# Changing a nanobody against an archaeal MarR regulator

The target is a MarR family transcriptional regulator from Archaea.

Target sequence: MRISKEKKDKISEQILAYLYSINPKPAFTAHIAREIARDEEFVKKLLMKLKKKGLVTQIKKNPQGIDYSRRIRWKLSSQAYKIYKQNQ

Starting nanobody, numbered sequentially along its chain: QVQLQESGGGLVQAGGSLRLSCAGSGRNLDPIRMAWFRQAPGKEREFVSSIITILGLAVYRDSVKGRFTIARDNAANAVYLQMNSLKPEDTAVYYCAAGETLGGYDYWGQGTQVTVSS

The two are predicted to dock like this:
């Protein structure tokens, strides 16, 4: 897949802006992808990268539970939310 | 190997302006945050400003708000610090820093001297 760093960064900014607008409500990956009109698997890959960078957190139900019917939810990390809020 | 290189320091009269630049190079350098710190002789290094690279959102030390502006070059891992209305207390060595996560700063430059005379 050949998507430029600049385009990936722009899409990541759209994800973060959406999560800010609904904070503190978490959102499913599919819902985020629909809101920004992007492919869900691509959005999930970007969300995983943003998690590694400390910008978002996954909402997990149970560390040892089996959840075969559940999908991943996301929200801004506390640090990212503070930075966003300070710049509003 | 990641390297940060500052430039743009020098001697300036109070009330003047300087523009610091920081260029990053290195394999797989993809920082989420870049920042400026400064250290005057005999004092601890202190935070000046940072920018979240994806978001372009800046944070400033209170004493420099309205006088300093941090900006990022969209095409490179580079940041700039525009310093206006300089005061003698701004005299310090200015360091560029980069963090791969919001947890801290992993890379530091060698520093550039800024001297503000009265």
């Amino acid at each position: 897949m050949r998507i430029s760093k600049e385009k990936k960064d722009k899409i990541s900014e759209q994800i973060l802006a959406y999560l800010y607008s609904i904070n503190p409500k978490p959102a499913f990956t599919a819902h985020i992808a629909r809101e920004i009109a992007r492919d869900e698997e691509f959005v999930k890959k970007l969300l995983m990268k943003l998690k590694k960078k400390g910008l978002v957190t996954q909402i997990k139900k149970n560390p040892q539970g089996i959840d075969y019917s559940r999908r991943i939810r996301w929200k801004l990390s506390s640090q990212a939310y503070k930075i966003y809020k300070q710049n509003q | 190997q990641v390297q940060l290189q500052e430039s743009g320091g020098g001697l300036v009269q109070a009330g003047g302006s300087l523009r610091l630049s920081c260029a990053g190079s290195g394999r797989n350098l993809d920082p989420i945050r870049m920042a400026w710190f400064r250290q005057a002789p005999g004092k601890e290094r202190e935070f000046v400003s940072s920018i979240i690279t994806i978001l372009g959102l800046a944070v400033y030390r209170d004493s420099v708000k309205g006088r300093f502006t941090i900006a990022r070059d969209n095409a490179a891992n580079a940041v700039y610090l525009q310093m206006n209305s300089l005061k003698p207390e701004d005299t310090a060595v200015y360091y560029c820093a980069a963090g791969e996560t919001l947890g801290g700063y992993d890379y530091w430059g060698q520093g550039t001297q800024v001297t503000v005379s009265s």

All structures here, and every rise or fall in binding, are computed predictions that no measurement has confirmed.

## 1. What does R33Y do at the edge of the interface?

Arg33, in the binder's CDR1 loop, only grazes the target's Gln79. With tyrosine there, the nanobody is predicted to bind more weakly. No reliable bound arrangement emerges, so contacts cannot explain the loss. The starting sequence remains the working design.

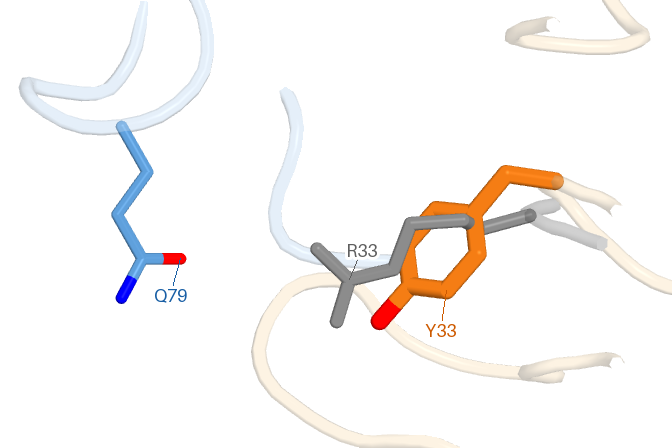
R33Y beside target Gln79, with the old side chain in gray, the new one in orange and the target residue in blue. Here and below, any dashes link polar atoms that lie close in one sampled model; only those that persist from model to model count as bonds in the text.

## 2. How does A58T fare in CDR2?

The binder's Ala58 makes a backbone hydrogen bond to target Asn87. Changing it to threonine is computed to be favorable, and A58T joins the working design. Thr58 keeps the backbone bond and adds another hydrogen bond to the same asparagine, so its hydroxyl group may account for the gain.

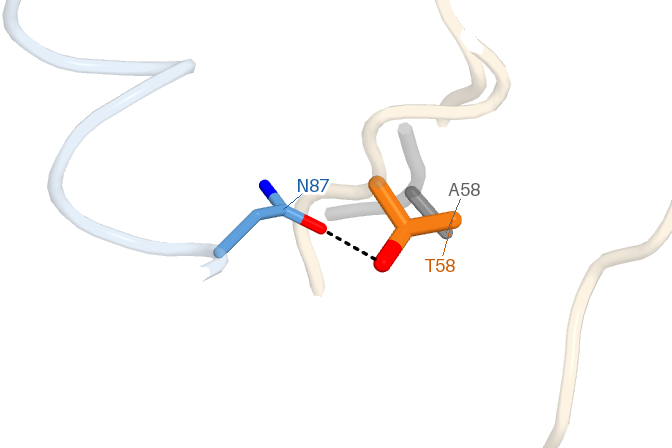
A58T next to target Asn87.

## 3. What if T58D puts a charge there?

Aspartate replaces the binder's Thr58, which is hydrogen-bonded to target Asn87. Computed binding goes down, so threonine stays. Asp58 has no lasting contact with the target, and nearby packing shifts, with binder Ile52 leaving target Ile83 and binder Leu57 leaving target Tyr84. A carboxylate is costly to pull out of water and may sit poorly here.

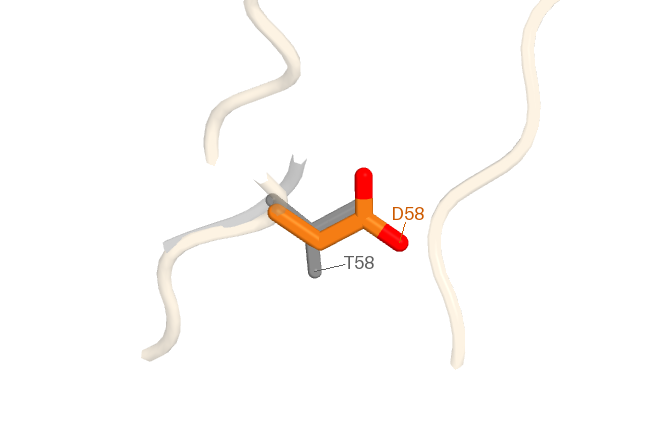
T58D, with the old binder laid onto the new pose.

## 4. Does one carbon matter in I32V?

Ile32 in CDR1 rests against the target's Lys53 and Leu55. Trimmed to valine, the design is predicted to bind more tightly, and the change is kept. Val32 touches the same residues, while binder Leu102 loses a backbone hydrogen bond to target Gln79. These contacts do not explain the gain, though a smaller side chain may fit more easily.

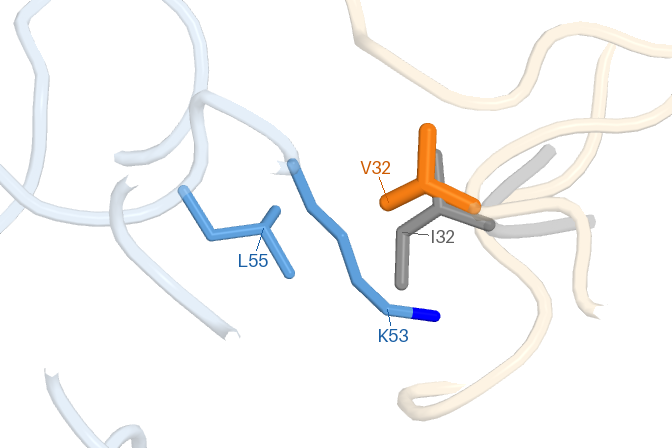
I32V with target Lys53 and Leu55.

## 5. How does CDR1 respond to P31Q?

The binder's Pro31, which lightly brushes target Lys53, becomes glutamine. Computed binding goes down sharply, and the change is dropped. The variant cannot be placed on the target with confidence. Proline restricts the backbone, so it may matter by holding its neighbors in position despite touching little itself.

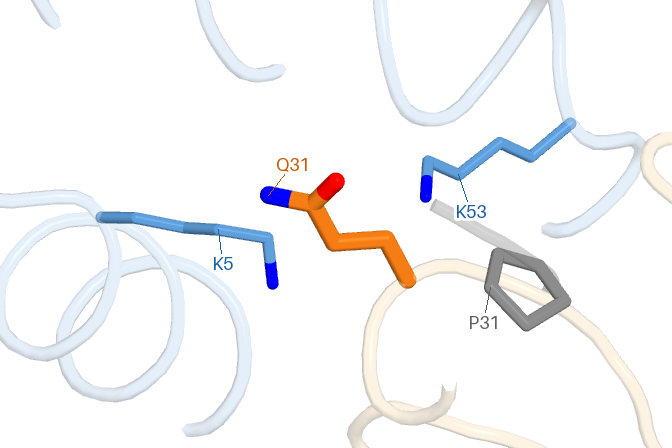
P31Q laid onto the earlier design's pose, near target Lys5 and Lys53.

## 6. What does L102Y do in CDR3?

The binder's Leu102 lies against target Gly54, Leu55 and Gln79, and its backbone hydrogen-bonds to that of target Lys53. Tyrosine is computed to be strongly unfavorable, so leucine stays. There is no dependable model of the new complex, but a long, rigid ring may not fit where the two backbones come so close.

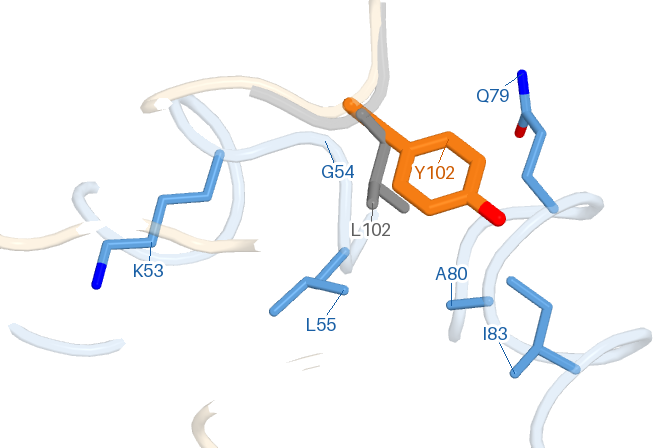
L102Y among target Lys53, Gly54, Leu55, Gln79, Ala80 and Ile83.

## 7. What do L29D, I54L and L55G do together?

In the binder, Leu29 has no stable target contact, and Ile54 only skims target Asp9, Glu13, Leu16, Leu50 and Leu55. The binder's own Leu55 leans on target Glu13, Leu16 and Tyr84. The combination is predicted to bind more tightly, and all three changes enter the working design.

Leu54 now settles against target Asp9, Ser12, Glu13 and Leu16, while Gly55 just reaches Glu13 and Asp29 finds no steady partner. Binder Leu102 regains its backbone bond to target Gln79, and binder Asp30 loses one to target Lys53. Glycine may give Leu54 the freedom to seat on the helix, but no single change can be credited.

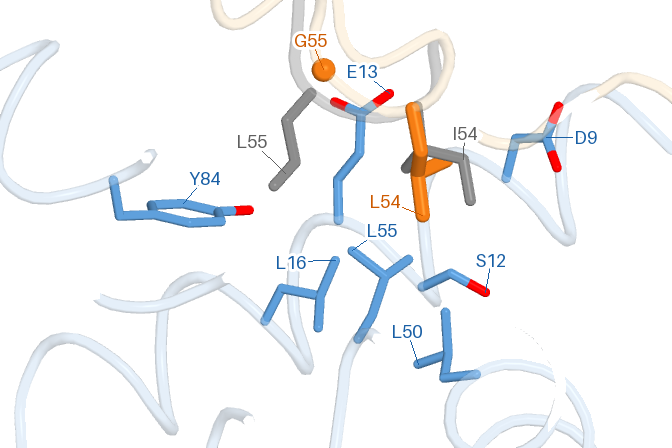
I54L and L55G with target residues including Asp9, Ser12, Glu13, Leu16 and Tyr84.

## 8. How does R33Q compare?

By now the binder's Arg33 makes no persistent contact with the target. Glutamine leaves computed binding about the same and is not adopted. Gln33 is equally uninvolved, which suggests that the earlier tyrosine suffered from its ring more than from the loss of positive charge.

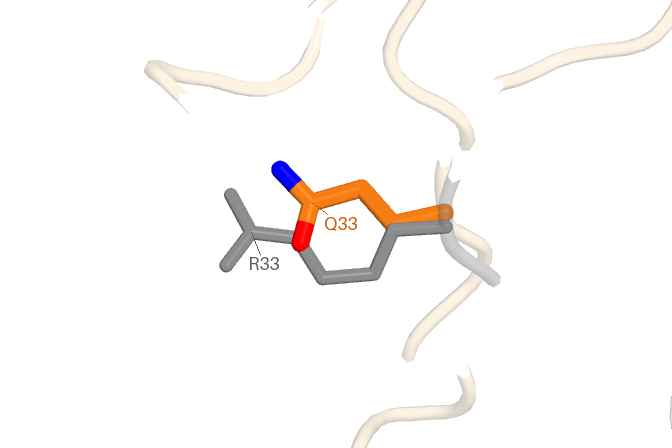
A close-up of R33Q in the binder.

## 9. What does L102Y do in the updated design?

Binder Leu102 now touches target Ala80 and Ile83 as well as Gly54, Leu55 and Gln79, with backbone bonds to Lys53 and Gln79. The tyrosine variant is predicted to bind far more weakly and is discarded. Again no trustworthy pose appears. The same result in two backgrounds points to a local problem of fit.

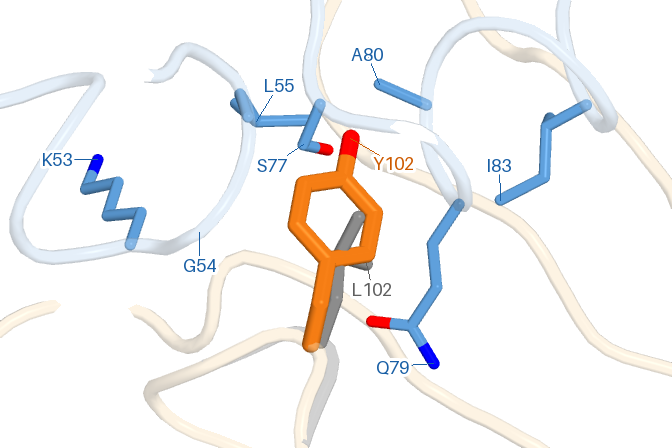
L102Y laid onto the earlier design's pose, with target Lys53, Gly54, Leu55, Ser77, Gln79, Ala80 and Ile83.

## 10. Does moving a branch with I52L make a difference?

Ile52 in CDR2 contacts the target's Ile83, and leucine offers the same atoms branched one carbon farther out. Computed binding goes up, so I52L is carried forward. Leu52 has the same partner, leaving the gain unexplained by contacts alone. Its shape may suit this hydrophobic spot or the loop's backbone better.

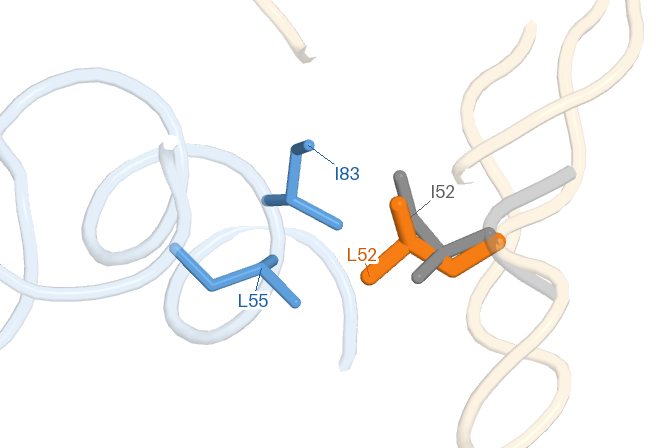
I52L near target Leu55 and Ile83.

## 11. What happens with L102P?

Proline replaces binder Leu102, which bonds to the backbone of target Lys53 and nestles among Gly54, Leu55, Gln79, Ala80 and Ile83. The change is computed to be highly unfavorable and is left behind.

Pro102 loses the backbone bond and no longer reaches target Ala80 or Ile83. Binder Thr101 also parts from target Lys53, although binder Arg33 picks up Ile83. Proline is shorter than leucine and has no amide hydrogen to donate, and both properties probably count.

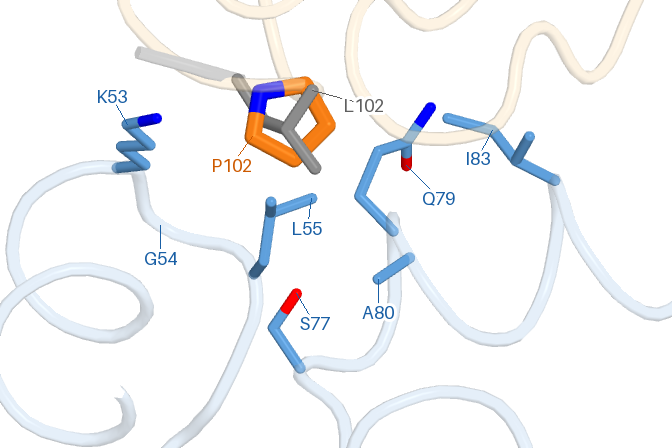
L102P with target residues including Lys53, Gly54, Leu55, Gln79, Ala80 and Ile83.

## 12. How do N28T, M34W and L57P combine?

The binder's Asn28 and Met34 have no regular partners on the target, whereas its Leu57 covers target Ile83, Tyr84 and Asn87. Predicted binding hardly moves, and the working design stays as it is.

Thr28 and Trp34 remain out of contact, and Pro57 covers the same patch. Among other shifts, binder Val59 and Leu102 lose target Ile83, while binder Leu52 gains Tyr84. Proline's nonpolar ring seems able to stand in for leucine, though the changes could be offsetting one another.

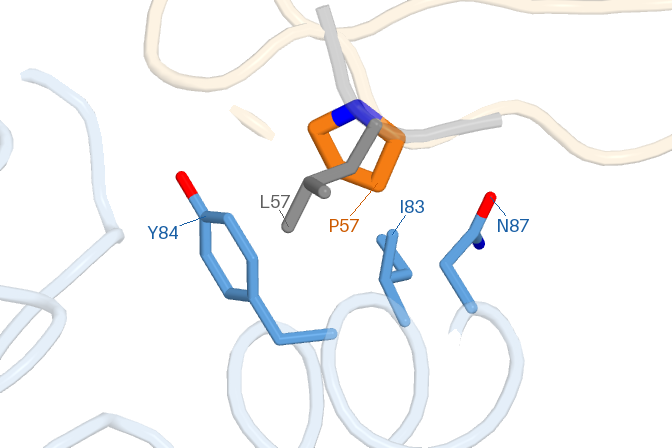
L57P against target Ile83, Tyr84 and Asn87.

## 13. What does an aromatic ring bring in V32Y?

Binder Val32 sits against target Lys53 and Leu55. With tyrosine, the design is predicted to bind much more weakly, so valine is retained. Tyr32 keeps both partners, and binder Gly55 even gains a backbone hydrogen bond to target Glu13, so the contacts give no clear cause. Limited room would fit the order of valine, then isoleucine, then tyrosine.

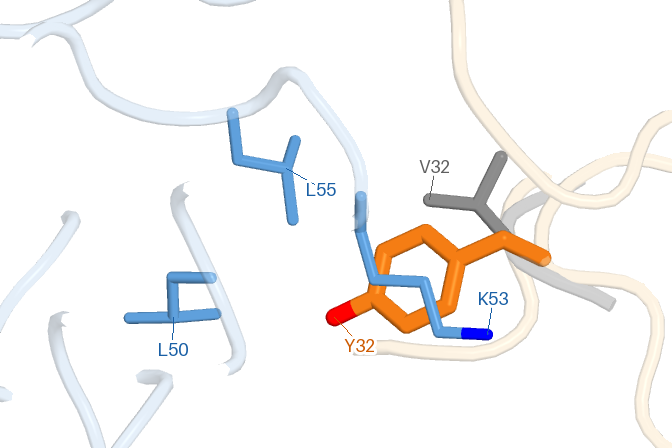
V32Y beside target Leu50, Lys53 and Leu55.

## 14. How does CDR2 take L54Y, G55N and T58S?

Binder Leu54 lies along target Asp9, Ser12, Glu13 and Leu16. Its neighbor Gly55 grazes target Glu13, and binder Thr58 now holds target Asn87 by the backbone bond alone. Computed binding goes down steeply, and none of the changes is kept.

Tyr54 trades target Glu13 and Leu16 for Leu50, Lys53 and Leu55. Asn55 touches target Glu13 and hydrogen-bonds to Tyr84, Ser58 keeps the backbone bond, and binder Leu57 loses target Ile83. Disturbed hydrophobic packing may outweigh the new contacts, but the blame cannot be assigned to one change.

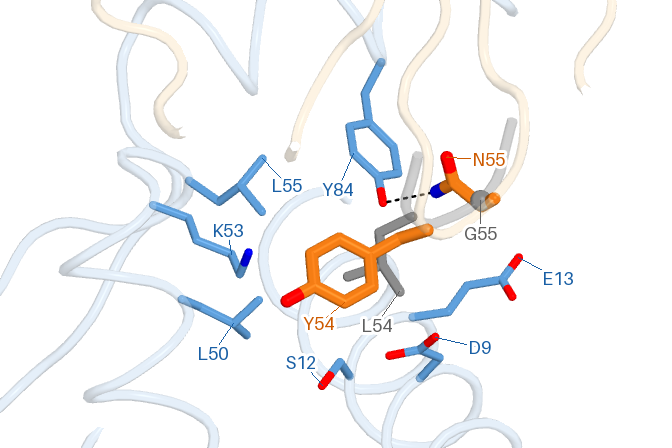
L54Y and G55N with target Asp9, Ser12, Glu13, Leu50, Lys53, Leu55 and Tyr84.

## 15. Does the hydroxyl matter in T53V?

The binder's Thr53 has no sustained contact with the target, and valine swaps its hydroxyl for a methyl group. The change is computed to be roughly neutral and is not taken up. Val53 also stays off the target, although binder Leu52 gains a contact with target Leu55. The hydroxyl appears to contribute little.

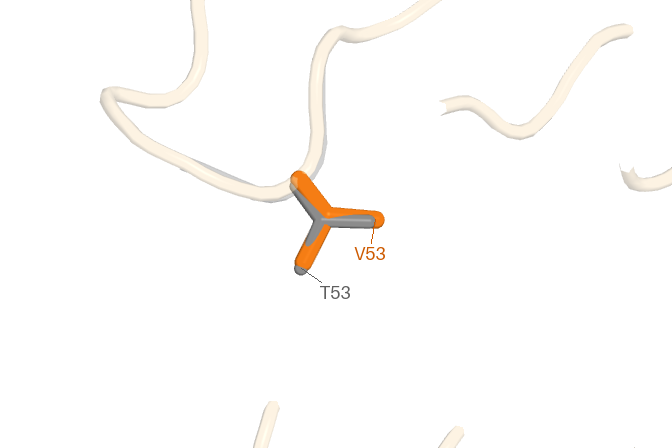
A close-up of T53V in the binder.

## 16. What does M34W do alone?

Met34 in CDR1 does not engage the target steadily. With tryptophan as the only change, the design is predicted to bind about as tightly as before, and methionine stays. Trp34 finds no partner either, probably because this side chain faces into the nanobody.

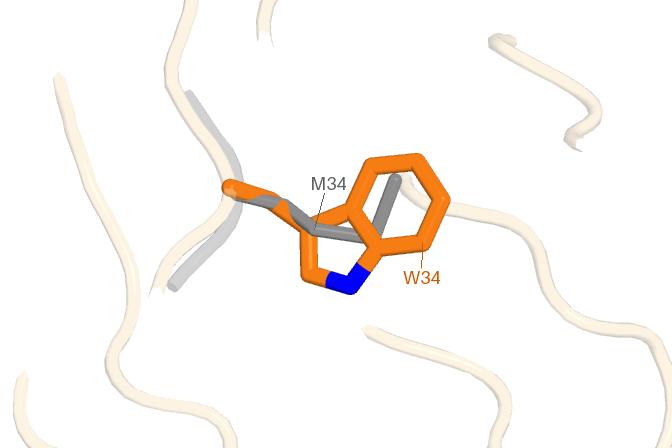
A close-up of M34W in the binder.

## 17. What follows from removing a methyl group with T101S?

Thr101 in CDR3 rests on the target's Lys53. Computed binding holds roughly level with serine, so the working design keeps threonine. Ser101 makes the same contact, suggesting that the methyl group is dispensable.

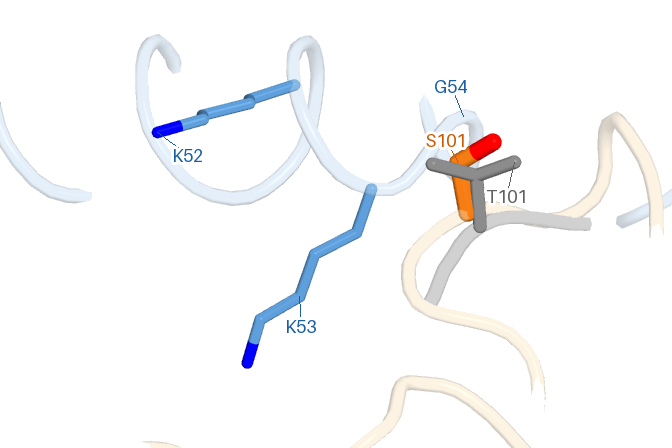
T101S near target Lys52, Lys53 and Gly54.

## 18. How does a polar side chain fare in L57N?

Binder Leu57 spans target Ile83, Tyr84 and Asn87, and asparagine is of similar size. The swap is computed to be very unfavorable, and leucine remains.

Asn57 still touches target Tyr84 and Asn87 and adds a hydrogen bond to the latter, but both it and binder Val59 lose target Ile83. The Pro57 design also lost the Val59 contact at no net cost, while keeping position 57 on Ile83. Nonpolar cover from this position therefore seems worth more than the added hydrogen bond.

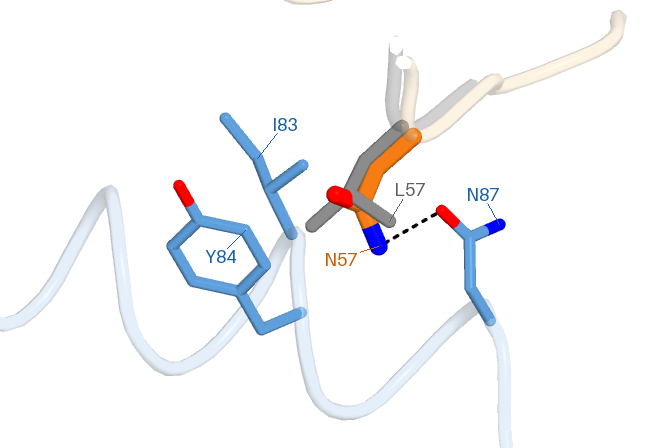
L57N with target Ile83, Tyr84 and Asn87.

## The final design

The best design overall is the one from design 10, carrying L29D, I32V, I52L, I54L, L55G and A58T. It is predicted to bind far more tightly than the starting nanobody, and its interface is modelled with confidence.

Final sequence: QVQLQESGGGLVQAGGSLRLSCAGSGRNDDPVRMAWFRQAPGKEREFVSSILTLGGLTVYRDSVKGRFTIARDNAANAVYLQMNSLKPEDTAVYYCAAGETLGGYDYWGQGTQVTVSS

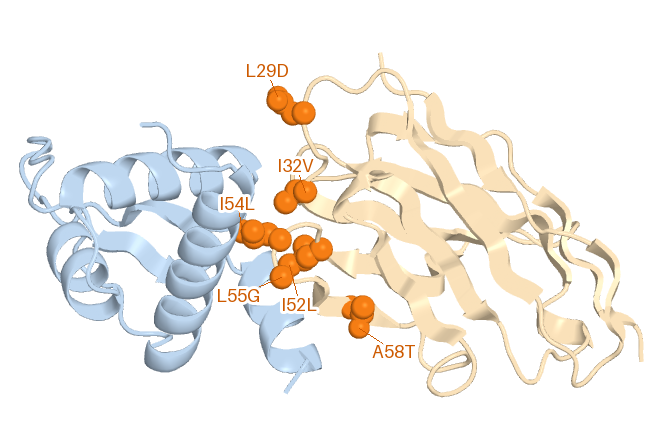
The whole final complex, with the target in pale blue, the binder in pale orange and side chains that differ from the start as orange spheres.

## What this target wants from a binder

The predictions favor aliphatic side chains of modest size. In CDR3, Leu102 fits among target Gly54, Leu55, Gln79, Ala80 and Ile83 while bonding to the backbone of Lys53. In CDR1, a compact Val32 suits target Lys53 and Leu55, and Pro31 may hold the loop's shape.

In CDR2, Leu52, Leu57 and Val59 gather around target Ile83. Leu54, favored together with Gly55 and Asp29, lies along the target helix from Asp9 to Leu16. Polar contacts complete the modelled interface: binder Thr58, preferred to alanine or aspartate, makes a backbone bond to target Asn87, and binder Asp30, never varied, forms a salt bridge with target Lys5.

The predictions argue against tyrosine at binder positions 32, 33 and 102, proline at 102, glutamine at 31, asparagine at 57 and aspartate at 58, as well as the combination of L54Y, G55N and T58S. They favor keeping a close nonpolar fit over adding hydrogen bonds at its expense.